Target, a DUF3501 family protein from Pseudomonadota: MNTTTNKLTPQSLWTLEHYAKVRNKFREEMIKHKKNRMVRLGENLTLHFEDVETIKYQVQEILRIEKTFEEEGILEELEAYNPLIPDGSNFKCTMMIEYPNE

Starting antibody Fv, with its heavy chain (HC) and light chain (LC) each numbered sequentially: VH: QVQLVQSGAEVKKPGASVKVSCKASGYSSAPHLNHWVRQAPGQGLEWMGYIGSKSAGTKYAQNFQDRVTMTRDTSISTAYMELSRLRSDDTAVYYCARIYFIGETDSMQYWGQGTTVTVSS VL: DIVMSQSPSSLSASVGDRVTITCKSSQSLEYKYNGDQYLAWYQQKPGKSPKLLIYWAPSLQSGVPDRFSGSGSGTDFTLTISSLQPEDFATYYCQQFFEGYTFGQGTKLEIK

Predicted complex (target, then binder):
């Protein structure tokens, strides 16, 4: 079976129950992982480069918050998020523009 | 800090529709849920629904399900709420609010300034 | 829908007082898998947008003074202001986000 890393499936994800048990450790690992994928451009702009792991984290979090357990709902989120996973020939990033508190 | 700027006040007649916009100042592609909450004069806060920044999904409060439509234009970081078949009891201040859920709180941290919609004959 | 009931509906207190506002939900807000409580508190001053104070029941939002605290679980929740300040005059709302996003009716806090 081809285990392509370019797409997440419902089988790529933990159930809500399992995710609740592993979340703290996964978040700790994700924080370290994201530090290696962040580029600051001046004071106000940060680029966060995405990969399958950062996108999995985003999906697991929205599913947890909304308590989505039905496959139809999971597939809706995967349809929205899978295009953000790099395919090996591109970069995908999240851009944050933050202004100082004044 | 994200600032949400809403469109200006509207005066409408019963039976009309209103479309309110909500734009984030600056640019952010971070995943979020854009919520709409209204407040009738002297009343509490009433949740209307949300639209996700990445998914096509919307979620509407039951009592607005058949009259509200939420859309977005990600190219200009703008979300829209349209409420149809207006009645006088739809007179309220309409707020947008955002939840950014990547490594952040899971609550409505950012609010727009509000848009007053007045429905009168 | 989950119904949120706040008490009292209004309250007068003096600067320095300890103030307690309660919030009850029609069903548990506890996530069965990890015990998270899907409850937030907001402050709204006249003519202003709401401001997030507390999320996940006890967690204090950044920039909120530590005289504010939240507690509770299941169906019963409490917002406490340990030493009331003049700027705390406002209406306070609890909000569940377990199923939908329902607010309580609000508690108007007046300072004598």
């Amino acid at each position: 079976m081809n285990t392509t890393t370019n797409k997440l499936t419902p089988q790529s994800l933990w159930t809500l129950e399992h995710y609740a048990k592993v979340r703290n450790k996964f978040r700790e690992e994700m924080i370290k992982h994201k530090k290696n994928r962040m580029v600051r451009l001046g004071e106000n702009l940060t680029l966060h480069f995405e990969d399958v792991e950062t996108i999995k984290y985003q999906v697991q979090e929205i599913l947890r918050i909304e308590k989505t357990f039905e496959e139809e709902g999971i597939l809706e989120e995967l349809e929205a998020y899978n295009p953000l996973i790099p395919d090996g020939s591109n970069f995908k990033c999240t851009m944050m523009i933050e202004y100082p508190n004044e | 800090q994200v600032q949400l700027v809403q469109s200006g006040a509207e005066v409408k007649k019963p039976g009309a529709s209103v479309k309110v916009s909500c734009k984030a100042s600056g640019y952010s592609s971070a995943p979020h849920l854009n919520h709409w909450v209204r407040q009738a004069p002297g009343q509490g806060l009433e949740w209307m629904g949300y639209i996700g920044s990445k998914s096509a999904g919307t979620k509407y409060a039951q009592n607005f399900q058949d009259r509200v439509t939420m859309t977005r234009d990600t190219s200009i970081s703008t979300a829209y709420m349209e409420l149809s078949r207006l009645r006088s009891d739809d007179t309220a201040v309409y707020y947008c609010a955002r939840i950014y859920f990547i490594g952040e709180t899971d609550s409505m941290q950012y609010w727009g300034q509000g848009t007053t919609v007045t429905v009168s004959s | 829908d989950i119904v949120m009931s706040q008490s009292p509906s209004s309250l007068s207190a003096s600067v320095g007082d300890r103030v307690t506002i309660t919030c009850k939900s029609s069903q548990s807000l506890e996530y069965k898998y990890n015990g998270d409580q899907y409850l937030a508190w907001y402050q709204q001053k006249p003519g202003k947008s709401p401001k997030l104070l507390i999320y996940w029941a006890p967690s204090l939002q950044s920039g909120v003074p530590d005289r504010f605290s939240g507690s509770g679980s299941g169906t019963d929740f409490t917002l406490t202001i340990s030493s009331l300040q003049p700027e705390d005059f406002a209406t306070y709302y609890c909000q569940q986000f377990f199923e939908g996003y329902t607010f309580g009716q609000g508690t108007k806090l007046e300072i004598k």

All structures and binding outcomes described here are computational predictions, not measurements.

## Step 1: HC Y27T

With HC Y27T, in CDR-H1, predicted binding is unchanged from the starting design, which serves as the first reference. The tyrosine lies against target M95 and I97 and forms a backbone-to-backbone hydrogen bond with I97. Threonine only grazes these residues and loses that bond. Next door, however, HC S28 gains a hydrogen bond to the backbone of target M95 and settles against target M96, which may make up the difference. The change is not kept.

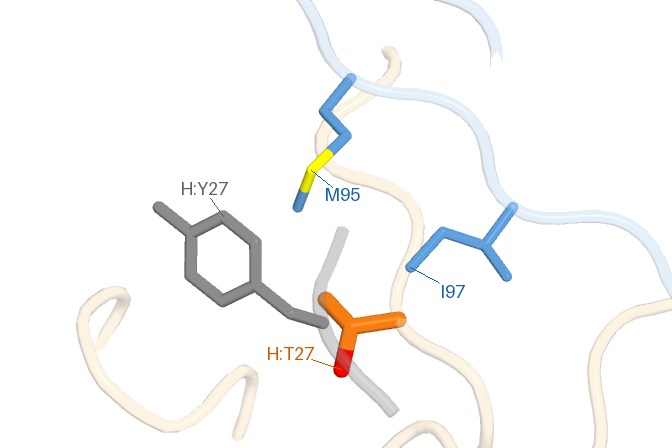
HC Y27T beside target M95 and I97, with the old side chain in gray, the new one in orange and target residues in blue. Throughout, dashed lines are the polar contacts of just the one model drawn; some don't hold up in repeat predictions, and the text doesn't count them.

## Step 2: LC Y38A

LC Y38A, in CDR-L1, is predicted to impair binding. In the reference, the tyrosine rests against target K67. The alanine variant cannot be placed reliably on the target, so its contacts are unknown. A methyl group may be too small to replace the ring, either against the lysine or as support for the surrounding binder loops. The reference keeps its tyrosine.

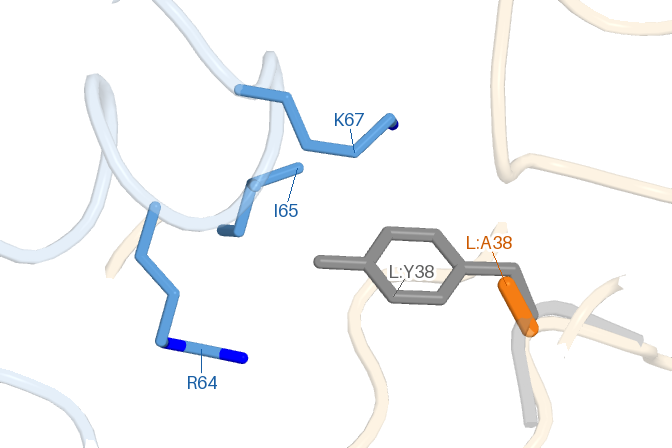
LC Y38A, with the variant superimposed on the earlier design's pose, near target R64, I65 and K67.

## Step 3: HC S28L and HC G103M

Combining HC S28L in CDR-H1 with HC G103M in CDR-H3 leaves predicted binding unchanged. The leucine sits against target M96, where serine only brushes M95 and M96. HC position 103 stays on the margin, trading glycine's faint contact with target R27 and Y57 for methionine's faint contact with target M96.

Elsewhere, LC Y31 picks up target A20, while HC L33 loses target I62. The added hydrophobic bulk seems to redistribute contacts without a net benefit, and neither change is carried forward.

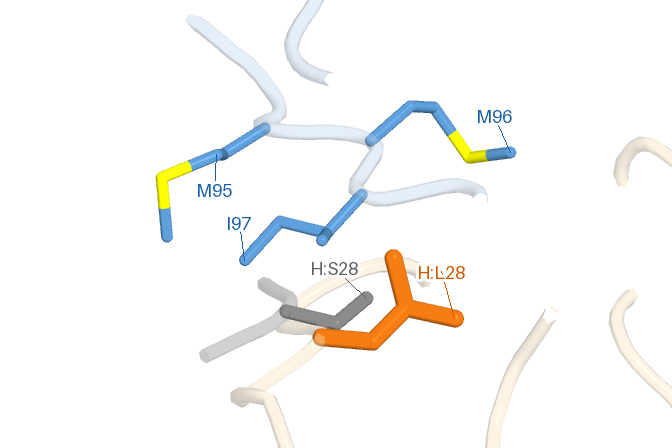
HC S28L with target M95, M96 and I97.

## Step 4: HC G52N

The predicted effect of HC G52N, in CDR-H2, is strongly positive. Glycine has no lasting contact with the target, whereas asparagine hydrogen-bonds to target E66 and E77. Nearby HC S55 also gains a hydrogen bond to target E77. A side-chain amide is a good donor for carboxylates, so asparagine probably suits this acidic patch by bridging glutamates that glycine leaves unengaged.

The gain comes even though HC Y50 loses its hydrogen bond to target E66, and LC Y31 and Y33 lose their packing with target K67 and L16, respectively. This variant becomes the reference.

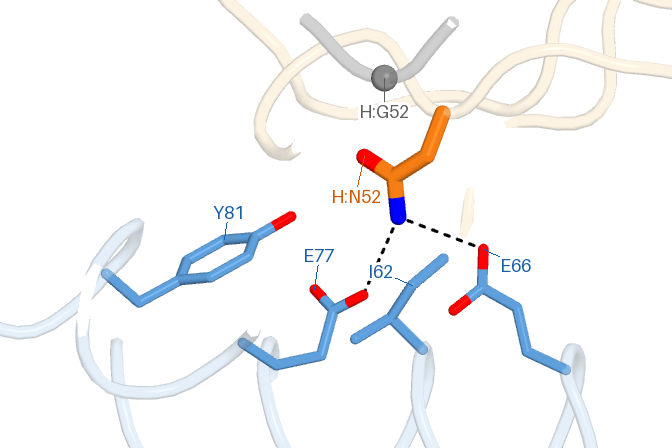
HC G52N among target I62, E66, E77 and Y81.

## Step 5: HC G103E

HC G103E, in CDR-H3, has a neutral predicted effect. Glycine skims target R27, and the glutamate finds no steady partner. Its neighbour HC E104 does gain a salt bridge with target R27 and a hydrogen bond to target Y57, but the contacts do not explain why this brings no overall benefit. The reference stays as it is.

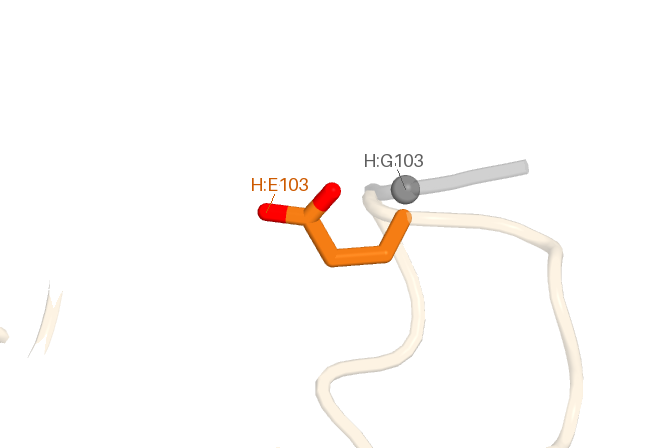
HC G103E, with no target residue near enough to be shown.

## Step 6: HC F101L

The variant with HC F101L, also in CDR-H3, is expected to be a stronger binder. Phenylalanine presses against target I65, while the smaller leucine makes only light contact with target E61 and I65. Away from the loop, HC Q3 comes to rest against target E102.

These contacts do not readily account for the gain. One possibility is that a branched aliphatic side chain fits beside this target helix more easily than a rigid ring. The new reference carries HC G52N and F101L.

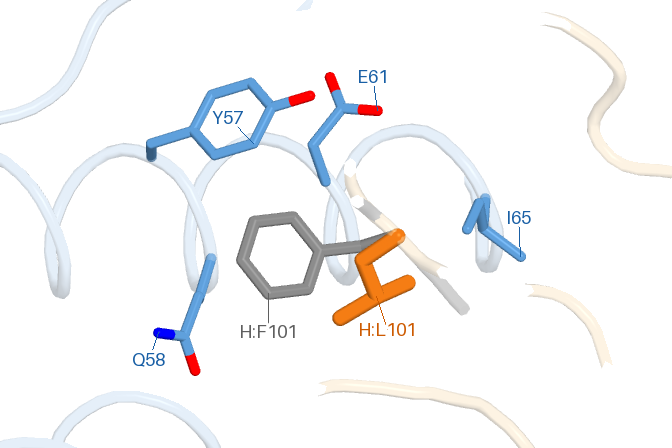
HC F101L next to target Y57, Q58, E61 and I65.

## Step 7: LC Y38P

Predicted binding is reduced by LC Y38P. In this reference the tyrosine has only a glancing contact with target K67, and proline has no persistent target contact. Within CDR-L1, contact with target A20 passes from LC N34 to LC Y33.

Since little direct contact is lost, and alanine is also unfavorable here, the position may need a sizeable side chain to support the loop. Proline's restricted backbone could add to the cost. The change is dropped.

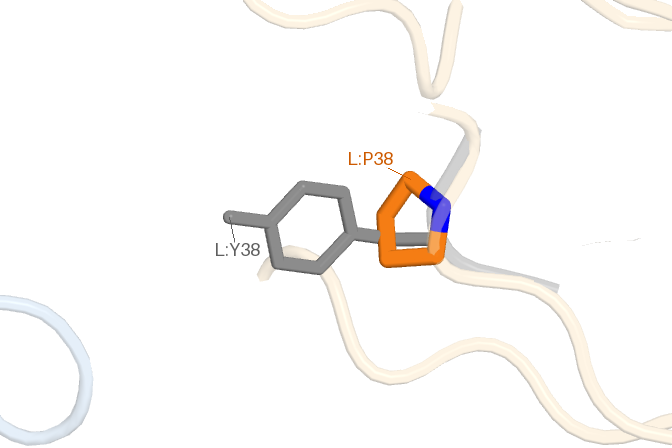
LC Y38P, with the earlier binder superimposed on the new pose and no target residue close enough to be shown.

## Step 8: HC P31N and LC N34F

Together, HC P31N in CDR-H1 and LC N34F in CDR-L1 are predicted to impair binding severely. The HC proline lies against target Q58, and the asparagine replacing it instead contacts and hydrogen-bonds to target Y81. At LC position 34, both the old and new side chains sit against target A20.

The contacts alone do not explain so large a loss. Removing proline may loosen CDR-H1, or phenylalanine may be too bulky for its site, but neither change is tested alone. Both are discarded.

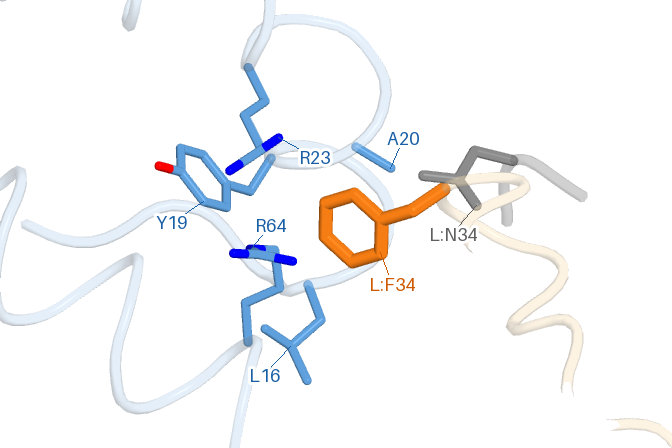
LC N34F with target L16, Y19, A20, R23 and R64.

## Step 9: HC D106R

HC D106R, in CDR-H3, has a strongly negative predicted effect. Aspartate forms a salt bridge with target R64. Arginine removes that pairing and brings a positive charge close to target R23 and R64, which is the likely source of the penalty.

The arginine does lie along target E61 and I65 and forms a salt bridge with E61. HC E104 also pairs with target R23 and R27, and LC D36 with target R64, while HC Q3 loses target E102. The new salt bridges apparently cannot offset the charge reversal, and the reference retains aspartate.

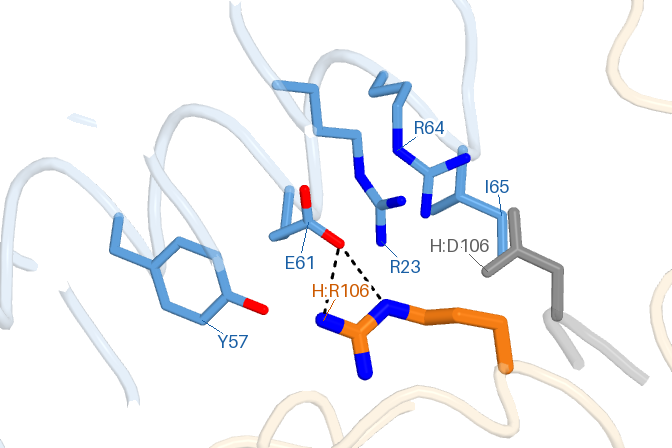
HC D106R among target R23, Y57, E61, R64 and I65.

## Step 10: HC L101F and HC G103D

With HC L101F and HC G103D, both in CDR-H3, the design is expected to be a weaker binder. The restored phenylalanine sits against target I62 and I65, replacing leucine's light contact with target E61 and I65. Aspartate finds no stable partner, where glycine brushes target R23 and R27. HC E104 gains packing and a salt bridge with target R27, but HC K54 loses target L84 and HC I102 loses target Y57.

The result agrees with the preference for leucine in step 6, although the aspartate may contribute too. Neither change is kept.

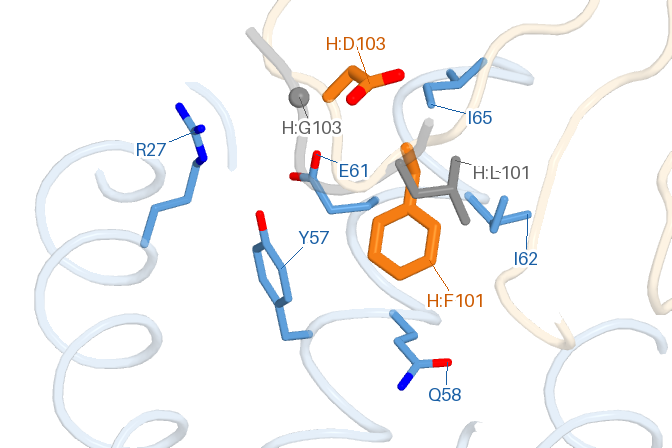
HC L101F and HC G103D with target R27, Y57, Q58, E61, I62 and I65.

## Step 11: LC Y31I

For LC Y31I, in CDR-L1, the predicted effect is negative. In the current reference the tyrosine again leans on target K67, while isoleucine makes no lasting target contact. A flat ring can lie along the hydrocarbon part of a lysine, and the shorter, branched isoleucine may lack the reach.

HC L101 gains packing with target I65, and LC Y33 takes over target A20 from LC N34. Meanwhile, HC Q3 and I102 lose target E102 and Y57, respectively. The tyrosine stays.

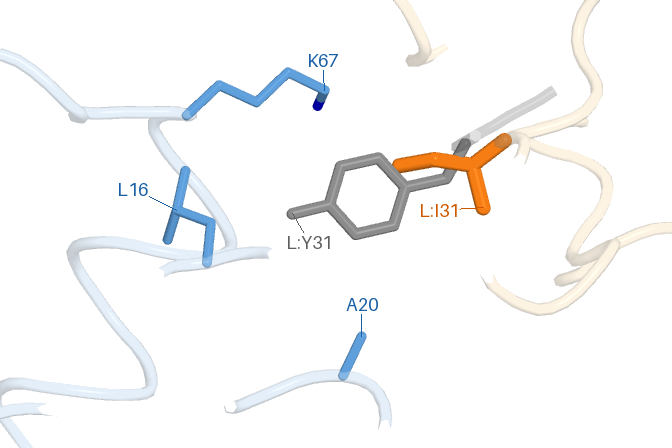
LC Y31I near target L16, A20 and K67.

## Step 12: HC D106W

HC D106W is predicted to impair binding. Tryptophan exchanges the salt bridge with target R64 for hydrophobic contact with target I62 and I65. In addition, HC Y27 meets target M96, LC Y38 meets target I65 and HC K59 forms a salt bridge with target E66, while HC Q3 loses target E102.

Both replacements of HC D106 add contacts yet fare worse, which suggests that its pairing with target R64 matters more. The milder penalty for tryptophan fits a side chain that removes the attraction without adding arginine's repulsion. The change is not adopted.

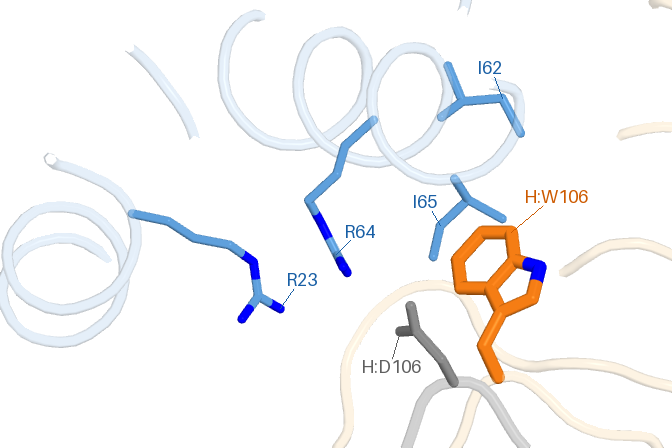
HC D106W beside target R23, I62, R64 and I65.

## Step 13: HC G57R and LC Y38L

When HC G57R in CDR-H2 is paired with LC Y38L in CDR-L1, predicted binding is improved. Glycine has no steady target contact, but arginine forms salt bridges with target E66 and E76, lies along E76 and hydrogen-bonds to target T68. The LC leucine, like the tyrosine before it, only grazes target K67. HC L101 gains packing with target I65, and HC Q3 loses target E102.

A long, positive side chain suits this acidic patch, and leucine may keep bulk that alanine and proline lack. Neither change is tested alone, so the credit cannot be divided. Both enter the reference.

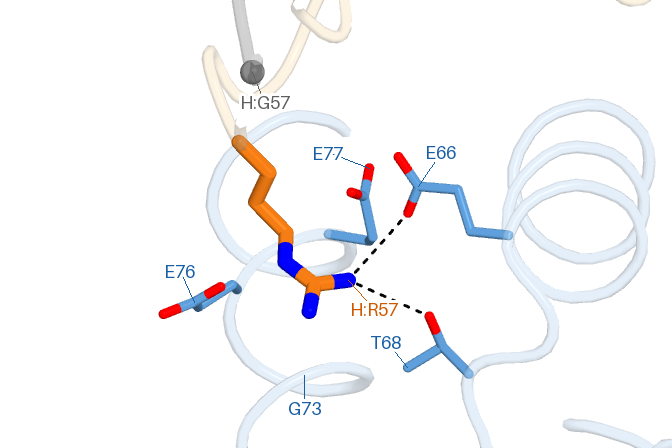
HC G57R with target E66, T68, G73, E76 and E77.

## Step 14: HC K54I

HC K54I, in CDR-H2, leaves predicted binding unchanged. Lysine rests against target Y81 and L84, and isoleucine keeps these contacts while adding target A80. HC R57 gains contact with target E77, but HC I102 loses target Y57 and LC N34 loses target A20. The lysine probably contributes through its hydrocarbon stem more than its charge, which would let isoleucine stand in for it. The reference keeps lysine.

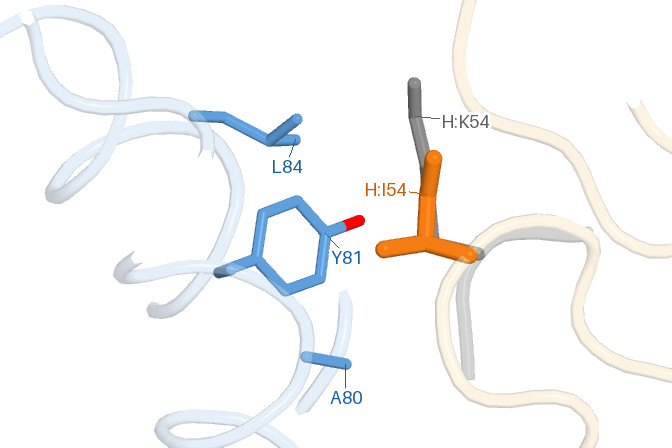
HC K54I next to target A80, Y81 and L84.

## Step 15: HC G26N

The variant with HC G26N, in CDR-H1, is expected to bind about as well as the reference. Glycine lightly contacts target I97 and Y99, and asparagine adds only a similarly faint contact with target E98. HC R57 gains contact with target E77 but loses its hydrogen bond to target T68, and HC I102 loses target Y57. Unlike the amide at HC position 52, this one finds no hydrogen-bond partner on the target, which may be why it adds nothing. It is not carried forward.

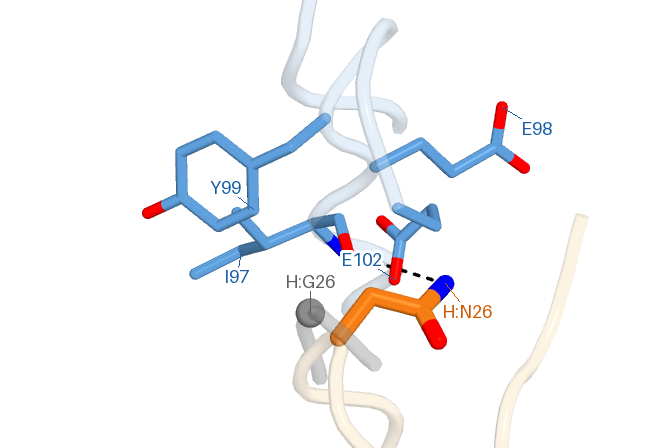
HC G26N near target I97, E98, Y99 and E102.

## Final design

The best design overall is the reference from step 13, carrying HC G52N, HC G57R, HC F101L and LC Y38L. It is expected to be a much stronger binder than the starting design, and its interface is modelled with confidence.

Final sequence: VH: QVQLVQSGAEVKKPGASVKVSCKASGYSSAPHLNHWVRQAPGQGLEWMGYINSKSARTKYAQNFQDRVTMTRDTSISTAYMELSRLRSDDTAVYYCARIYLIGETDSMQYWGQGTTVTVSS VL: DIVMSQSPSSLSASVGDRVTITCKSSQSLEYKYNGDQLLAWYQQKPGKSPKLLIYWAPSLQSGVPDRFSGSGSGTDFTLTISSLQPEDFATYYCQQFFEGYTFGQGTKLEIK

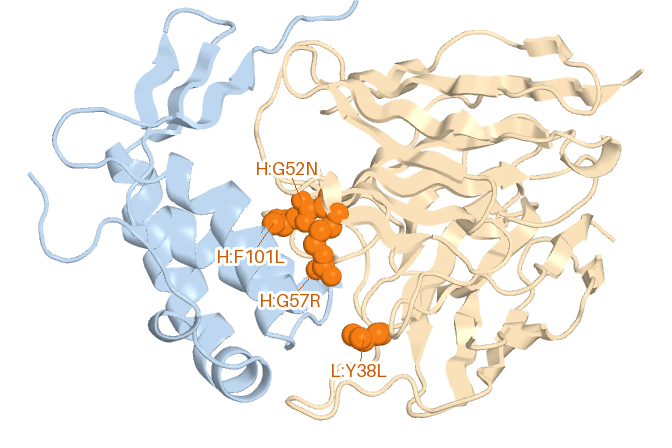
The whole final complex, with the target in pale blue, the binder in pale orange and the side chains that differ from the start as orange spheres.

## What this target wants from a binder

At the acidic patch of target E66, E76 and E77, the predictions favor hydrogen-bond donors and positive charge in CDR-H2. HC N52 gives the largest predicted gain from a single change, and works alongside HC Y50 and S55. HC R57 adds salt bridges, although its benefit is seen only together with LC L38.

At the basic patch, they favor acidic residues in CDR-H3, above all HC D106 opposite target R64, with HC E104 pairing with target R27. Target I62 and I65 are met by the aliphatic HC L33 and L101, with leucine preferred to phenylalanine at 101. HC I102 covers target Y57, and either lysine or isoleucine at HC 54 serves against target Y81 and L84.

HC Y27 and S29 hold the target strand at M95 and I97 through backbone hydrogen bonds, and the side-chain changes tried at HC 26 to 28 bring no predicted gain. Nor do those at HC 103. On the light chain, Y33 and N34 cover target L16, E17 and A20, and the predictions favor tyrosine at LC 31 and a sizeable side chain, tyrosine or leucine, at LC 38.

They argue against positive charge or aromatic bulk at HC 106, alanine or proline at LC 38, isoleucine at LC 31, and the combination of HC P31N with LC N34F.